A nanobody on the mixed aromatic and polar face of a DUF4440 domain

The surface covered here combines exposed aromatic rings, a few aliphatic side chains, many hydroxyl groups and a positively charged arginine. It belongs to a DUF4440 domain-containing protein from Kurthia, and the chain shown may be only one domain of it. The binder is a nanobody, a single antibody domain that reaches its target mainly through three loops, CDR1, CDR2 and CDR3. All structures and binding outcomes below are computer estimates drawn from predicted interfaces; none has been measured.

Target sequence: MMQIYDLEMRLQDYVYDEFDQMMDEDFIEFGTIGTQYTKQDQLNAIGKESPPTERFFRVEDYEERFVDESVILVTYKTTNILTKQQALRSSIWRKKEKDWKLFFHQGTLIK
Starting nanobody sequence: QVQLVQSGGGLVQAGGSLRLSCAASVRLIGDILMGWYRQAPGKQRELVADITTGGITVYADSGKGRFTISRDNAKNTVYLQMNRLKPEDTAVYYCHAFDLYDERELAWGQGTQVTVSS

Predicted complex (target, then binder):
């Protein structure tokens, strides 16, 4: 079942309303260089009227692992198509009522 | 929270030149894509030019050959030199910054009007 794949990929469009709907209110991201971001930090950066962002990343090795029926660990590798920089990425999605919400994301640069 | 301070723009006759500037309010750490989009009345916001921290540039076809993007990393500032301006370049120009390491938008500027009269 690849329904989380489509959600994870749609986040790369950085569309305000979609982010607001898909992100858990308690969302946290650890950035690749030791930064930390909340849901509000991301929404503030996107802005409500921004167009969809071009996708700069190629995704490989995508996997979903059910931790339980309402919690999924997602892992994958990204390659930046402009710079060729690679990173390993993980996300935790949890089901709230009928919807999957992004609960955690972290990227680690591959040196 | 990053703020982008835009300057430049205004009214210019066709064939003229303008230089847009965009400075980040804080030091940007990592690999940051910065540049401009523009939006004409009744149209969608479209890419004009981008530049990475390392100097890799991307140009939209509409300004290719007439527009040059450059970057001063020490000042957290990017510049767009627009030459041989045409009435169809009339638009609001928005600076943007995107974190390539973390795959996230950092900020948009509030926009600056560029008007090219015939």
């Amino acid at each position: 079942m690849m329904q989380i794949y489509d959600l994870e990929m749609r986040l790369q469009d950085y569309v305000y309303d979609e982010f607001d709907q898909m992100m858990d209110e308690d969302f946290i991201e650890f950035g690749t260089i030791g930064t930390q971001y909340t849901k509000q930090d991301q929404l503030n950066a996107i802005g409500k009227e921004s167009p969809p962002t071009e996708r700069f990343f190629r995704v490989e090795d995508y996997e979903e692992r059910f931790v339980d029926e309402s919690v999924i660990l997602v892992t994958y590798k990204t390659t930046n198509i402009l710079t060729k920089q690679q990173a390993l990425r993980s996300s935790i999605w949890r089901k709230k009522e009928k919807d999957w919400k992004l609960f955690f994301h972290q990227g680690t640069l591959i040196k | 929270q990053v703020q982008l301070v835009q300057s430049g723009g205004g009214l210019v006759q066709a064939g003229g030149s303008l230089r847009l500037s965009c400075a980040a309010s804080v030091r940007l750490i990592g690999d940051i894509l910065m540049g401009w989009y523009r939006q004409a009345p009744g149209k969608q916001r479209e890419l004009v030019a981008d530049i990475t921290t390392g100097g890799i540039t991307v140009y939209a076809d509409s300004g290719k050959g007439r527009f040059t993007i450059s970057r001063d990393n020490a000042k957290n500032t990017v510049y767009l030199q627009m030459n041989r301006l045409k009435p169809e370049d009339t638009a609001v120009y928005y600076c943007h910054a995107f974190d390539l390491y973390d795959e996230r938008e950092l900020a948009w500027g509030q926009g600056t009007q560029v008007t090219v009269s015939s």

Residues are numbered sequentially along each chain shown, not by an antibody scheme. In the starting model, the binder's CDR3 does most of the work. Its Phe98 lies among target Tyr14, Phe56 and Phe57, its Asp102 hydrogen-bonds target Thr32, Thr35 and Tyr37, and its Glu103 forms a salt bridge with target Arg89. Binder Leu33, in CDR1, rests on target Phe56 and Leu82. Each step below makes three substitutions in the working design, the best found so far.

1. The substitution p.Ile29Val/p.Gly30Asp/p.Leu100Gln, two changes in CDR1 and one in CDR3, is predicted to impair binding severely, so the working design stays as it is. Ile29 touches target Ile33, Gly30 has no steady partner, and Leu100 only grazes Phe57, Asn80 and Thr83. The variant has no reliable modelled placement, so its new contacts cannot be read. Burying polar or charged groups near greasy residues may contribute.

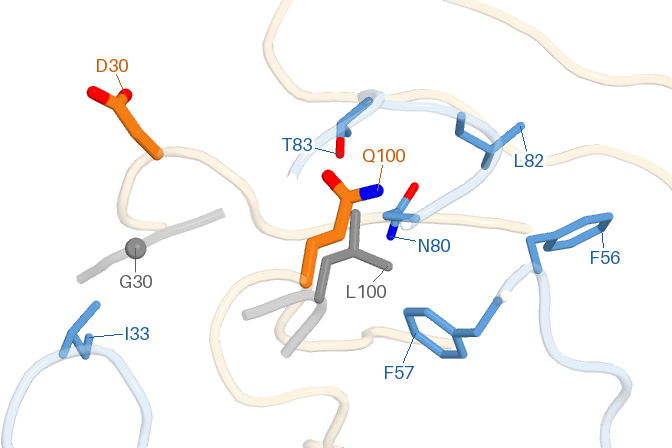
Close-up of p.Leu100Gln and p.Gly30Asp near target Ile33, Phe56, Phe57 and Leu82, with the old side chain gray, the new one orange and the target's residues blue. Only one of the repeated predictions is pictured each time, with dashes for its possible hydrogen bonds; the text follows the consensus of the predictions, so the two can differ.

2. With p.Tyr101Asp/p.Glu103Arg/p.Arg104Met, all in CDR3, the modelled interaction gets much stronger, and the trio enters the working design. Asp101 keeps a backbone hydrogen bond to target Arg89 and contact with Leu109. Arg103 gives up the salt bridge of Glu103 and sits near the like-charged Arg89, yet it gains contact and a hydrogen bond with Tyr76. Met104 still touches Tyr37 and Gln42 but loses the hydrogen bonds of Arg104. The contacts do not fully explain the gain; the long Arg103 chain lying against aromatic rings may help.

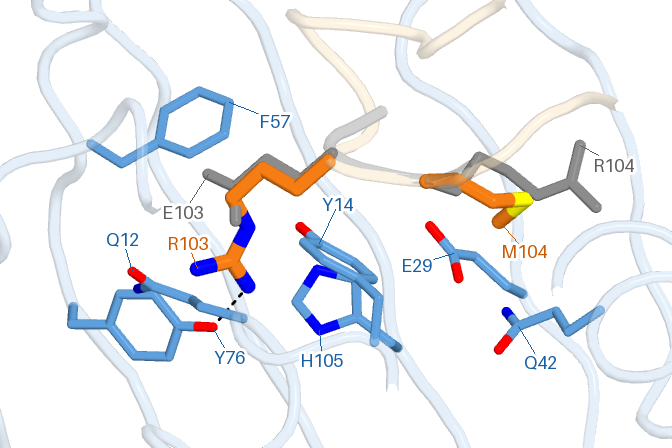
Close-up of p.Glu103Arg and p.Arg104Met, with target Tyr14, Gln42, Phe57 and Tyr76 among the residues drawn.

3. The CDR3 substitution p.Phe98Leu/p.Leu100Phe/p.Arg103Ser is predicted to be far weaker, and none of it is kept. In the working design Phe98 lies against target Tyr14 and Thr53, Leu100 against Phe56, and Arg103 against Phe57, Tyr76 and Arg89. The variant's pose is too uncertain to show what replaces these. Serine is much shorter than arginine, so lost reach is a plausible part of the cause.

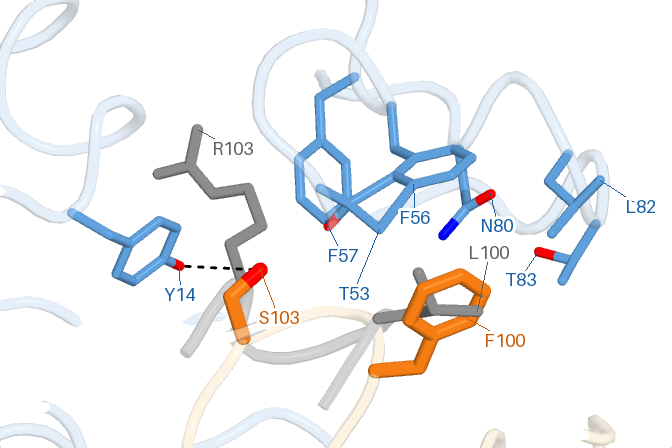
Close-up of p.Arg103Ser and p.Leu100Phe beside target Tyr14, Phe56, Phe57 and Leu82.

4. Combining p.Ile29Val/p.Leu33Ile in CDR1 with p.Met104Gly in CDR3 leads to a large predicted loss of binding, and the working design is unchanged. Leu33 covers target Phe56 and Leu82, while Met104 covers Tyr37 and Gln42. No dependable pose emerges for the variant. Glycine has no side chain with which to cover Tyr37, which may matter more than the two mild aliphatic swaps, though the step does not separate them.

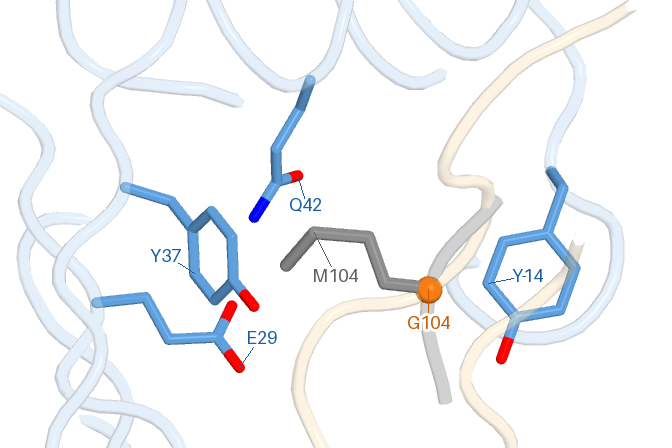
Close-up of p.Met104Gly, laid onto the earlier design's pose, near target Tyr14, Glu29, Tyr37 and Gln42.

5. The substitution p.Leu28Thr/p.Val58Ile/p.Glu105Trp, one change in each CDR, is predicted to improve binding plainly, and all three are carried forward. Residue 28 has no steady target contact before or after. Ile58 keeps Leu82 and adds Phe56. At 105, glutamate's hydrogen bond to Thr53 gives way to tryptophan's contacts with Tyr14, Ala45, Ile46 and Pro51. A broad aromatic side chain probably suits this patch better than a charged one, although the gain belongs to the trio.

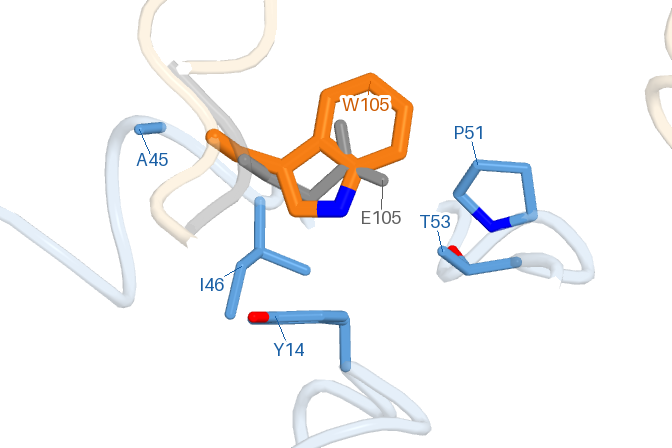
Close-up of p.Glu105Trp with target Tyr14, Ala45, Ile46, Pro51 and Thr53.

6. For p.Thr52Phe in CDR2 with p.Met104Val/p.Leu106Trp in CDR3, the modelled interaction becomes far weaker, and the working design stands. Thr52 makes only light contact with target Leu82 and Thr83, and Leu106 with Ala45; Met104 rests on Tyr37 and Gln42. The variant cannot be placed with confidence. Two much bulkier side chains at lightly touching positions may simply not fit.

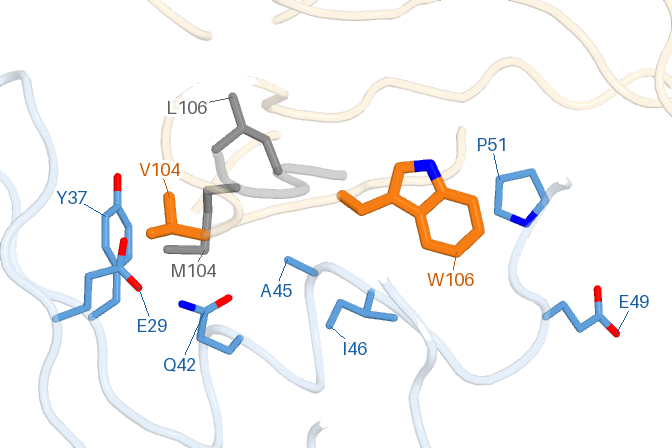
Close-up of p.Met104Val and p.Leu106Trp near target Tyr37, Gln42, Ala45 and Pro51.

7. Changing CDR3 by p.Phe98Tyr/p.Leu100Tyr/p.Asp101Gly is predicted to impair binding heavily, and the changes are dropped. Phe98 touches target Tyr14, Leu100 touches Phe56, and Asp101 contacts Leu109 while its backbone hydrogen-bonds Arg89. With no trustworthy pose, the fate of these contacts is unknown. Glycine removes the negative charge near Arg89, one possible reason among three simultaneous changes.

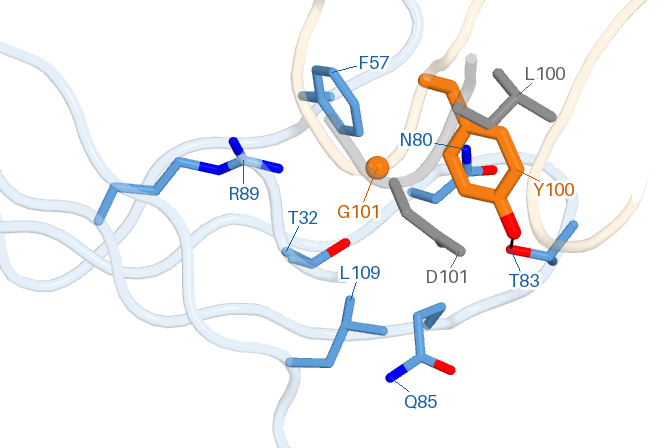
Close-up of p.Leu100Tyr and p.Asp101Gly beside target Phe57, Asn80, Arg89 and Leu109.

8. The CDR3 trio p.Leu100Val/p.Asp102Leu/p.Arg103Ser also brings a large predicted loss, leaving the working design as before. Asp102 touches target Gly31 and hydrogen-bonds Thr32 and Tyr37; Arg103 spans Phe57 and Arg89 and hydrogen-bonds Tyr76. The variant's arrangement is unresolved. Leucine cannot form the side-chain hydrogen bonds that aspartate makes, a likely cost here.

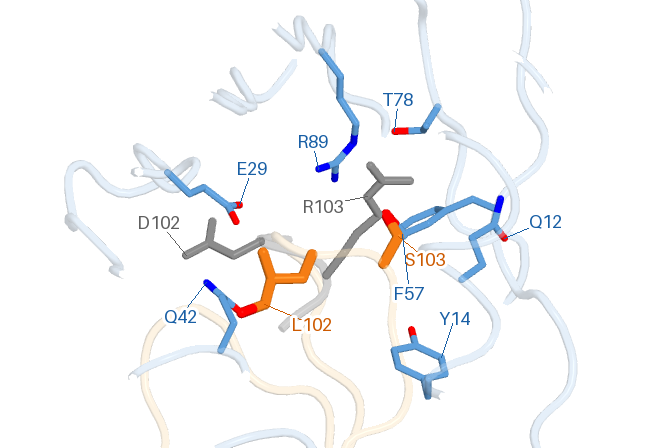
Close-up of p.Arg103Ser and p.Asp102Leu near target Tyr14, Phe57, Thr78 and Arg89.

9. In p.Phe98Trp/p.Asp102Leu/p.Arg103Ser, the last two substitutions recur with a larger aromatic at 98, and the computed binding is again far poorer. Nothing is carried forward. Phe98 touches target Tyr14, whereas Asp102 and Arg103 hold the polar contacts described in step 8. The model gives no dependable pose for the variant. Losing two polar side chains is a reasonable suspicion, but the effect of Trp98 alone remains unknown.

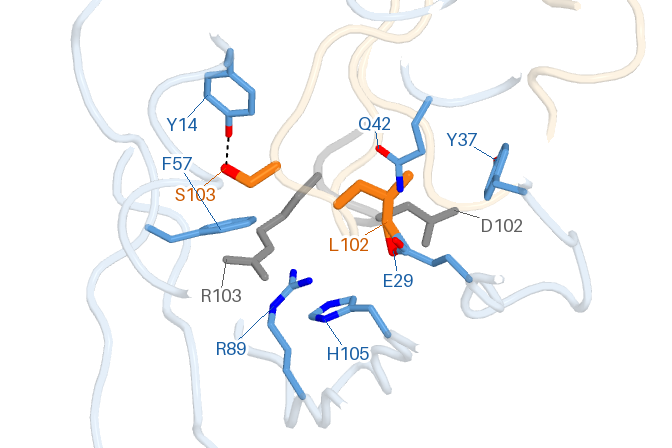
Close-up of p.Arg103Ser and p.Asp102Leu with target Tyr37, Phe57, Arg89 and His105 among the residues drawn.

10. The substitution p.Leu100Gln/p.Asp102Trp/p.Trp105Ser, entirely in CDR3, is predicted to weaken binding greatly, so the working design is retained. Leu100 lies on target Phe56, Asp102 hydrogen-bonds Thr32 and Tyr37, and Trp105 covers Tyr14, Ala45, Ile46 and Pro51. The new contacts cannot be judged without a reliable pose. Serine is too small to cover what tryptophan covers, which may account for some of the loss.

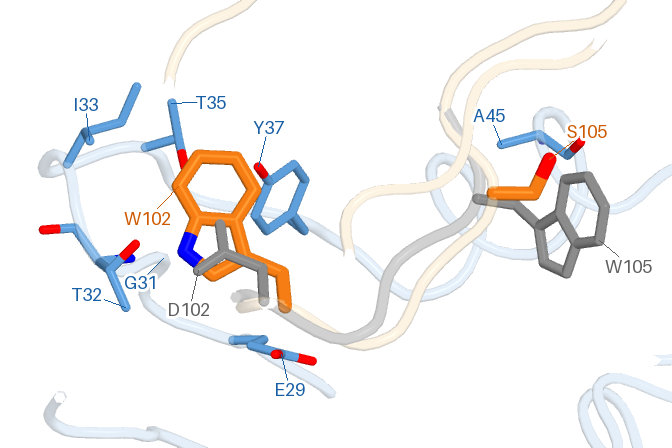
Close-up of p.Asp102Trp and p.Trp105Ser, laid onto the earlier design's pose, near target Gly31, Thr32, Tyr37 and Ala45.

11. Placing p.Ile29Thr/p.Asp31Ser in CDR1 and p.Thr53Ser in CDR2 is predicted to improve binding plainly, and the trio joins the working design. Ile29 loses its contact with target Ile33, Asp31 its slight touch on Thr83, and residue 53 has no steady contact in either version. Elsewhere, the binder's framework Gln44 now meets Ser50 and Pro51, and Arg45 pairs backbone to backbone with Glu49. The altered side chains do not themselves explain the gain.

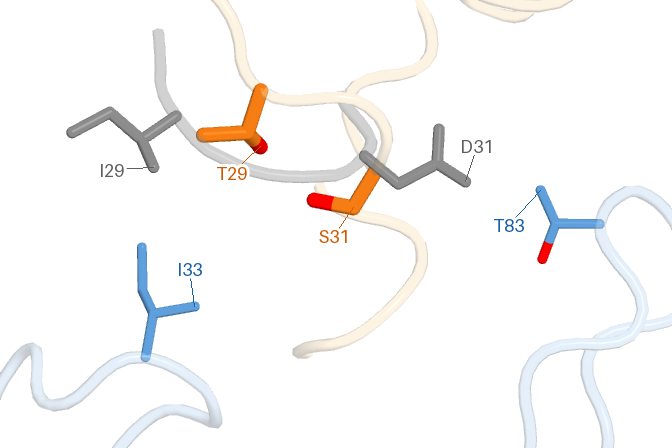
Close-up of p.Ile29Thr and p.Asp31Ser near target Ile33 and Thr83.

12. The CDR3 substitution p.Arg103Gly/p.Met104Arg/p.Trp105Ile leaves the modelled interaction far weaker, and the working design holds. Arg103 had touched target Gln12, Phe57, Tyr76 and Arg89 and hydrogen-bonded Tyr76 and His105; Gly103 keeps only a backbone hydrogen bond to Tyr14. Arg104 gains a hydrogen bond to Gln42, while Ile105 loses the one Trp105 made to Thr53. The missing side chain at 103 is a likely contributor.

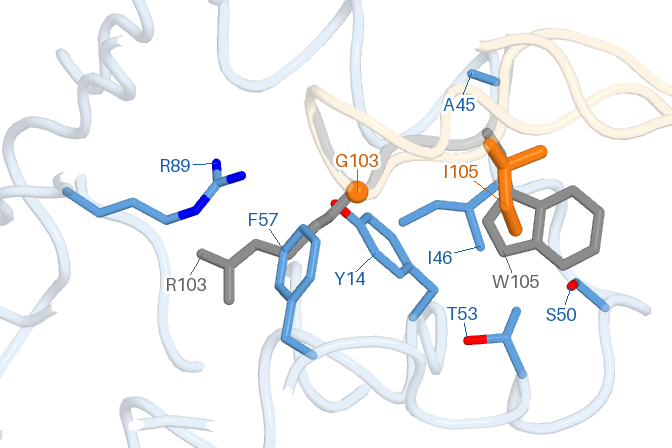
Close-up of p.Arg103Gly and p.Trp105Ile with target Tyr14, Ile46, Thr53, Phe57 and Arg89.

13. With p.Leu33Gly in CDR1 and p.Met104Ile/p.Leu106Gly in CDR3, predicted binding falls sharply, and the working design is kept. Leu33 rests on target Phe56, Met104 on Tyr37 and Gln42, and Leu106 lightly meets Tyr37 and Ala45. No firm pose is available for the variant. The two glycines strip away nonpolar surface, which probably hurts, but Ile104 cannot be judged separately.

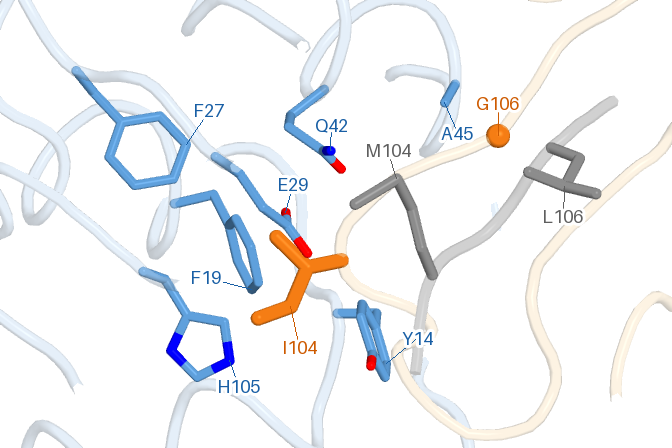
Close-up of p.Met104Ile and p.Leu106Gly near target Tyr14, Gln42, Ala45 and His105.

14. The trio p.Leu100Asn/p.Arg103Leu/p.Trp105Tyr, again in CDR3, is predicted to bind much less well, and it is set aside. Leu100 covers target Phe56 and Leu82; Arg103 hydrogen-bonds Tyr76 and His105; Trp105 touches Tyr14 and Ala45 and hydrogen-bonds Thr53. Their replacements have no dependable modelled position. Leucine cannot supply arginine's side-chain hydrogen bonds, a plausible share of the loss.

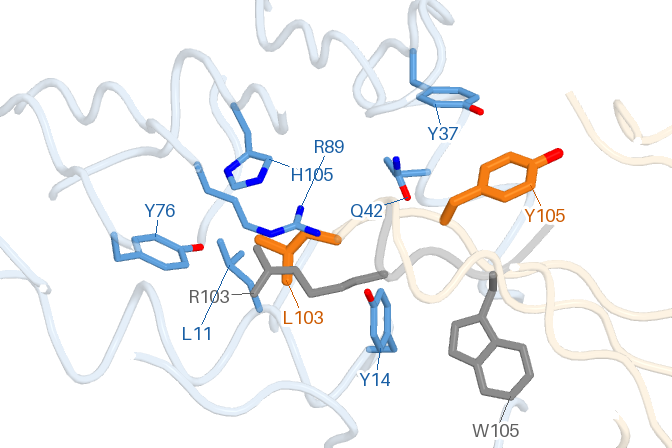
Close-up of p.Arg103Leu and p.Trp105Tyr beside target Tyr14, Tyr76, Arg89 and His105.

15. Substituting p.Ile58Ser in CDR2 and p.Asp101Lys/p.Arg103Gly in CDR3 is predicted to impair binding greatly, with no change to the working design. Ile58 lies on target Phe56 and Leu82, Asp101 contacts Leu109 and pairs through its backbone with Arg89, and Arg103 reaches Tyr76 and His105. The variant's pose is not dependable. Lys101 would place positive charge near Arg89, a possible source of repulsion.

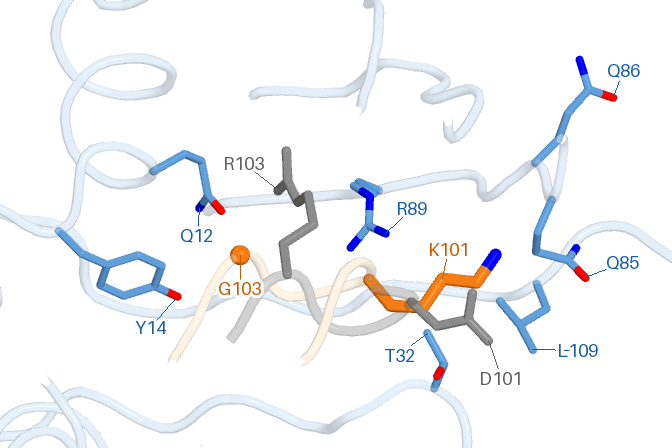
Close-up of p.Asp101Lys and p.Arg103Gly, laid onto the earlier design's pose, near target Gln12, Thr32, Arg89 and Leu109.

16. The CDR3 substitution p.Leu100Phe/p.Asp102Tyr/p.Arg103Val produces a large predicted drop in binding and is not adopted. It alters the contacts of Leu100 with target Phe56 and Leu82, of Asp102 with Gly31, Thr32 and Tyr37, and of Arg103 with Tyr76 and His105. What takes their place is unclear from the model. Valine is short and nonpolar, so it cannot replace arginine's hydrogen bonds, one likely factor.

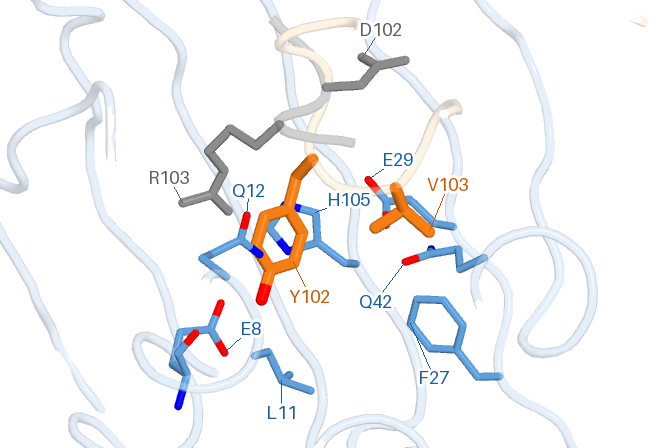
Close-up of p.Arg103Val and p.Asp102Tyr, laid onto the earlier design's pose, with target Gln12, Glu29, Gln42 and His105.

17. For p.Phe98Asn/p.Leu100Pro/p.Asp101Glu in CDR3, the modelled interaction weakens greatly, so the working design remains. Glu101 actually gains a salt bridge with target Arg89, a hydrogen bond to Asn80 and contact with Phe57 and Gln85. Pro100 touches Phe56 and Phe57, but Asn98 only skims Phe56, where Phe98 had met Thr53. The whole pose shifts, and the framework contacts at Ser50, Pro51 and Glu49 vanish. The added contacts at 101 do not explain the poorer result.

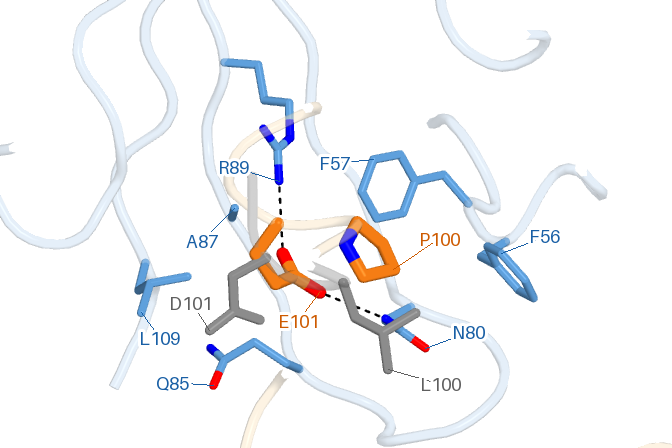
Close-up of p.Asp101Glu and p.Leu100Pro near target Phe56, Phe57, Asn80 and Arg89.

18. The substitution p.Leu100Thr/p.Asp101Trp/p.Arg103Asn is predicted to bind far more weakly, and CDR3 stays as it was. Trp101 gains contact with target Thr32, Ile33 and Gln85 while keeping Leu109 and the backbone bond to Arg89. Thr100, however, only skims Asn80 and Thr83, and Asn103 retains Phe57 and the backbone bond to Tyr14 but loses Tyr76 and His105. Shorter side chains at 100 and 103 may outweigh the gains at 101.

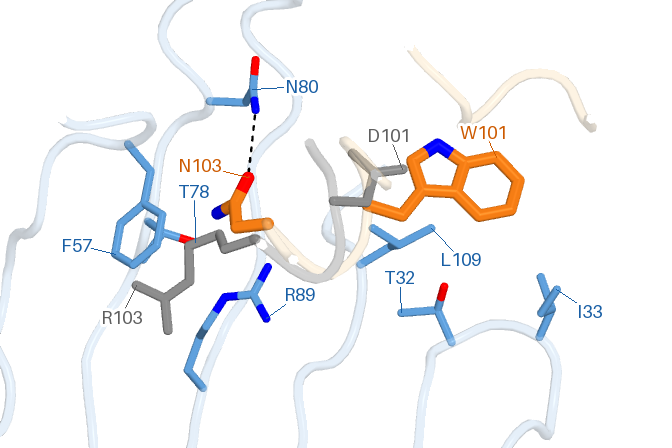
Close-up of p.Arg103Asn and p.Asp101Trp beside target Thr32, Ile33, Phe57 and Arg89.

19. Pairing p.Ile56Asp in CDR2 with p.Phe98Leu/p.Asp102Ser in CDR3 is predicted to impair binding severely, and the working design is not altered. Ile56 had touched target Leu82; Asp56 has no steady partner. Leu98 moves from Thr53 to Phe56, and Ser102 exchanges its bonds to Thr32 and Tyr37 for one to Glu29. The pose shifts as well. A charged side chain in place of an aliphatic one near Leu82 is a probable handicap.

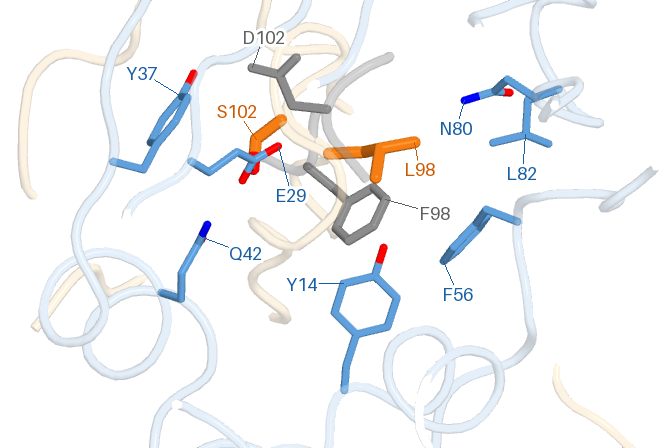
Close-up of p.Asp102Ser and p.Phe98Leu near target Glu29, Tyr37, Phe56 and Leu82.

The best design overall is the one reached at step 11, which combines the substitutions of steps 2, 5 and 11 and is predicted to bind far better than the start.

Final nanobody sequence: QVQLVQSGGGLVQAGGSLRLSCAASVRTTGSILMGWYRQAPGKQRELVADITSGGITIYADSGKGRFTISRDNAKNTVYLQMNRLKPEDTAVYYCHAFDLDDRMWLAWGQGTQVTVSS

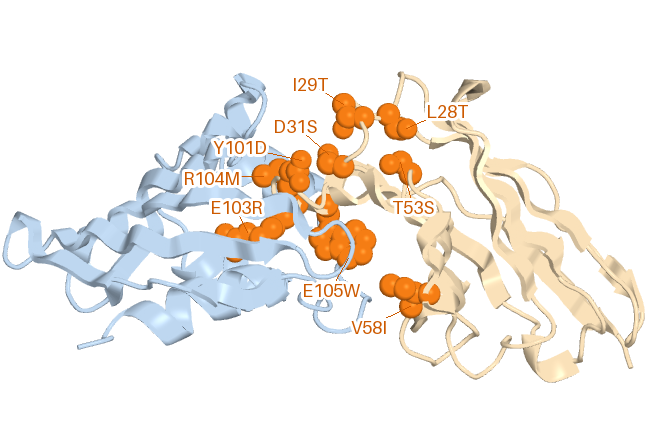
The whole final complex, with the target pale blue, the binder pale orange and the side chains that differ from the start shown as orange spheres.

What this target wants from a binder, as far as the predictions go, is a CDR3 that mixes polar reach with nonpolar cover. At 103 they favor arginine, whose long side chain reaches target Tyr76 and His105 despite the nearby Arg89; serine, glycine, leucine, valine and asparagine all appear in much weaker combinations. At 102 they favor aspartate, which hydrogen-bonds Thr32 and Tyr37. Aspartate is also favored at 101, though glutamate and tryptophan gain contacts there and still fall in weaker sets, so the reason stays open.

Around these, the predictions favor methionine at 104 against Tyr37 and Gln42, and tryptophan at 105 over Tyr14, Ala45 and Thr53. Phenylalanine at 98 and leucine at 100 also outlast every set that replaces them. Near Phe56 and Leu82, aliphatic side chains at 33, 56 and 58 look best, and glycine, serine or aspartate there is better avoided. Small polar residues are acceptable at 28, 29, 31 and 53, where steady contact is not needed. Bulky aromatics at 52 and 106 appear risky. Because substitutions were always made in threes, each of these preferences is a lead to test singly, not a settled rule.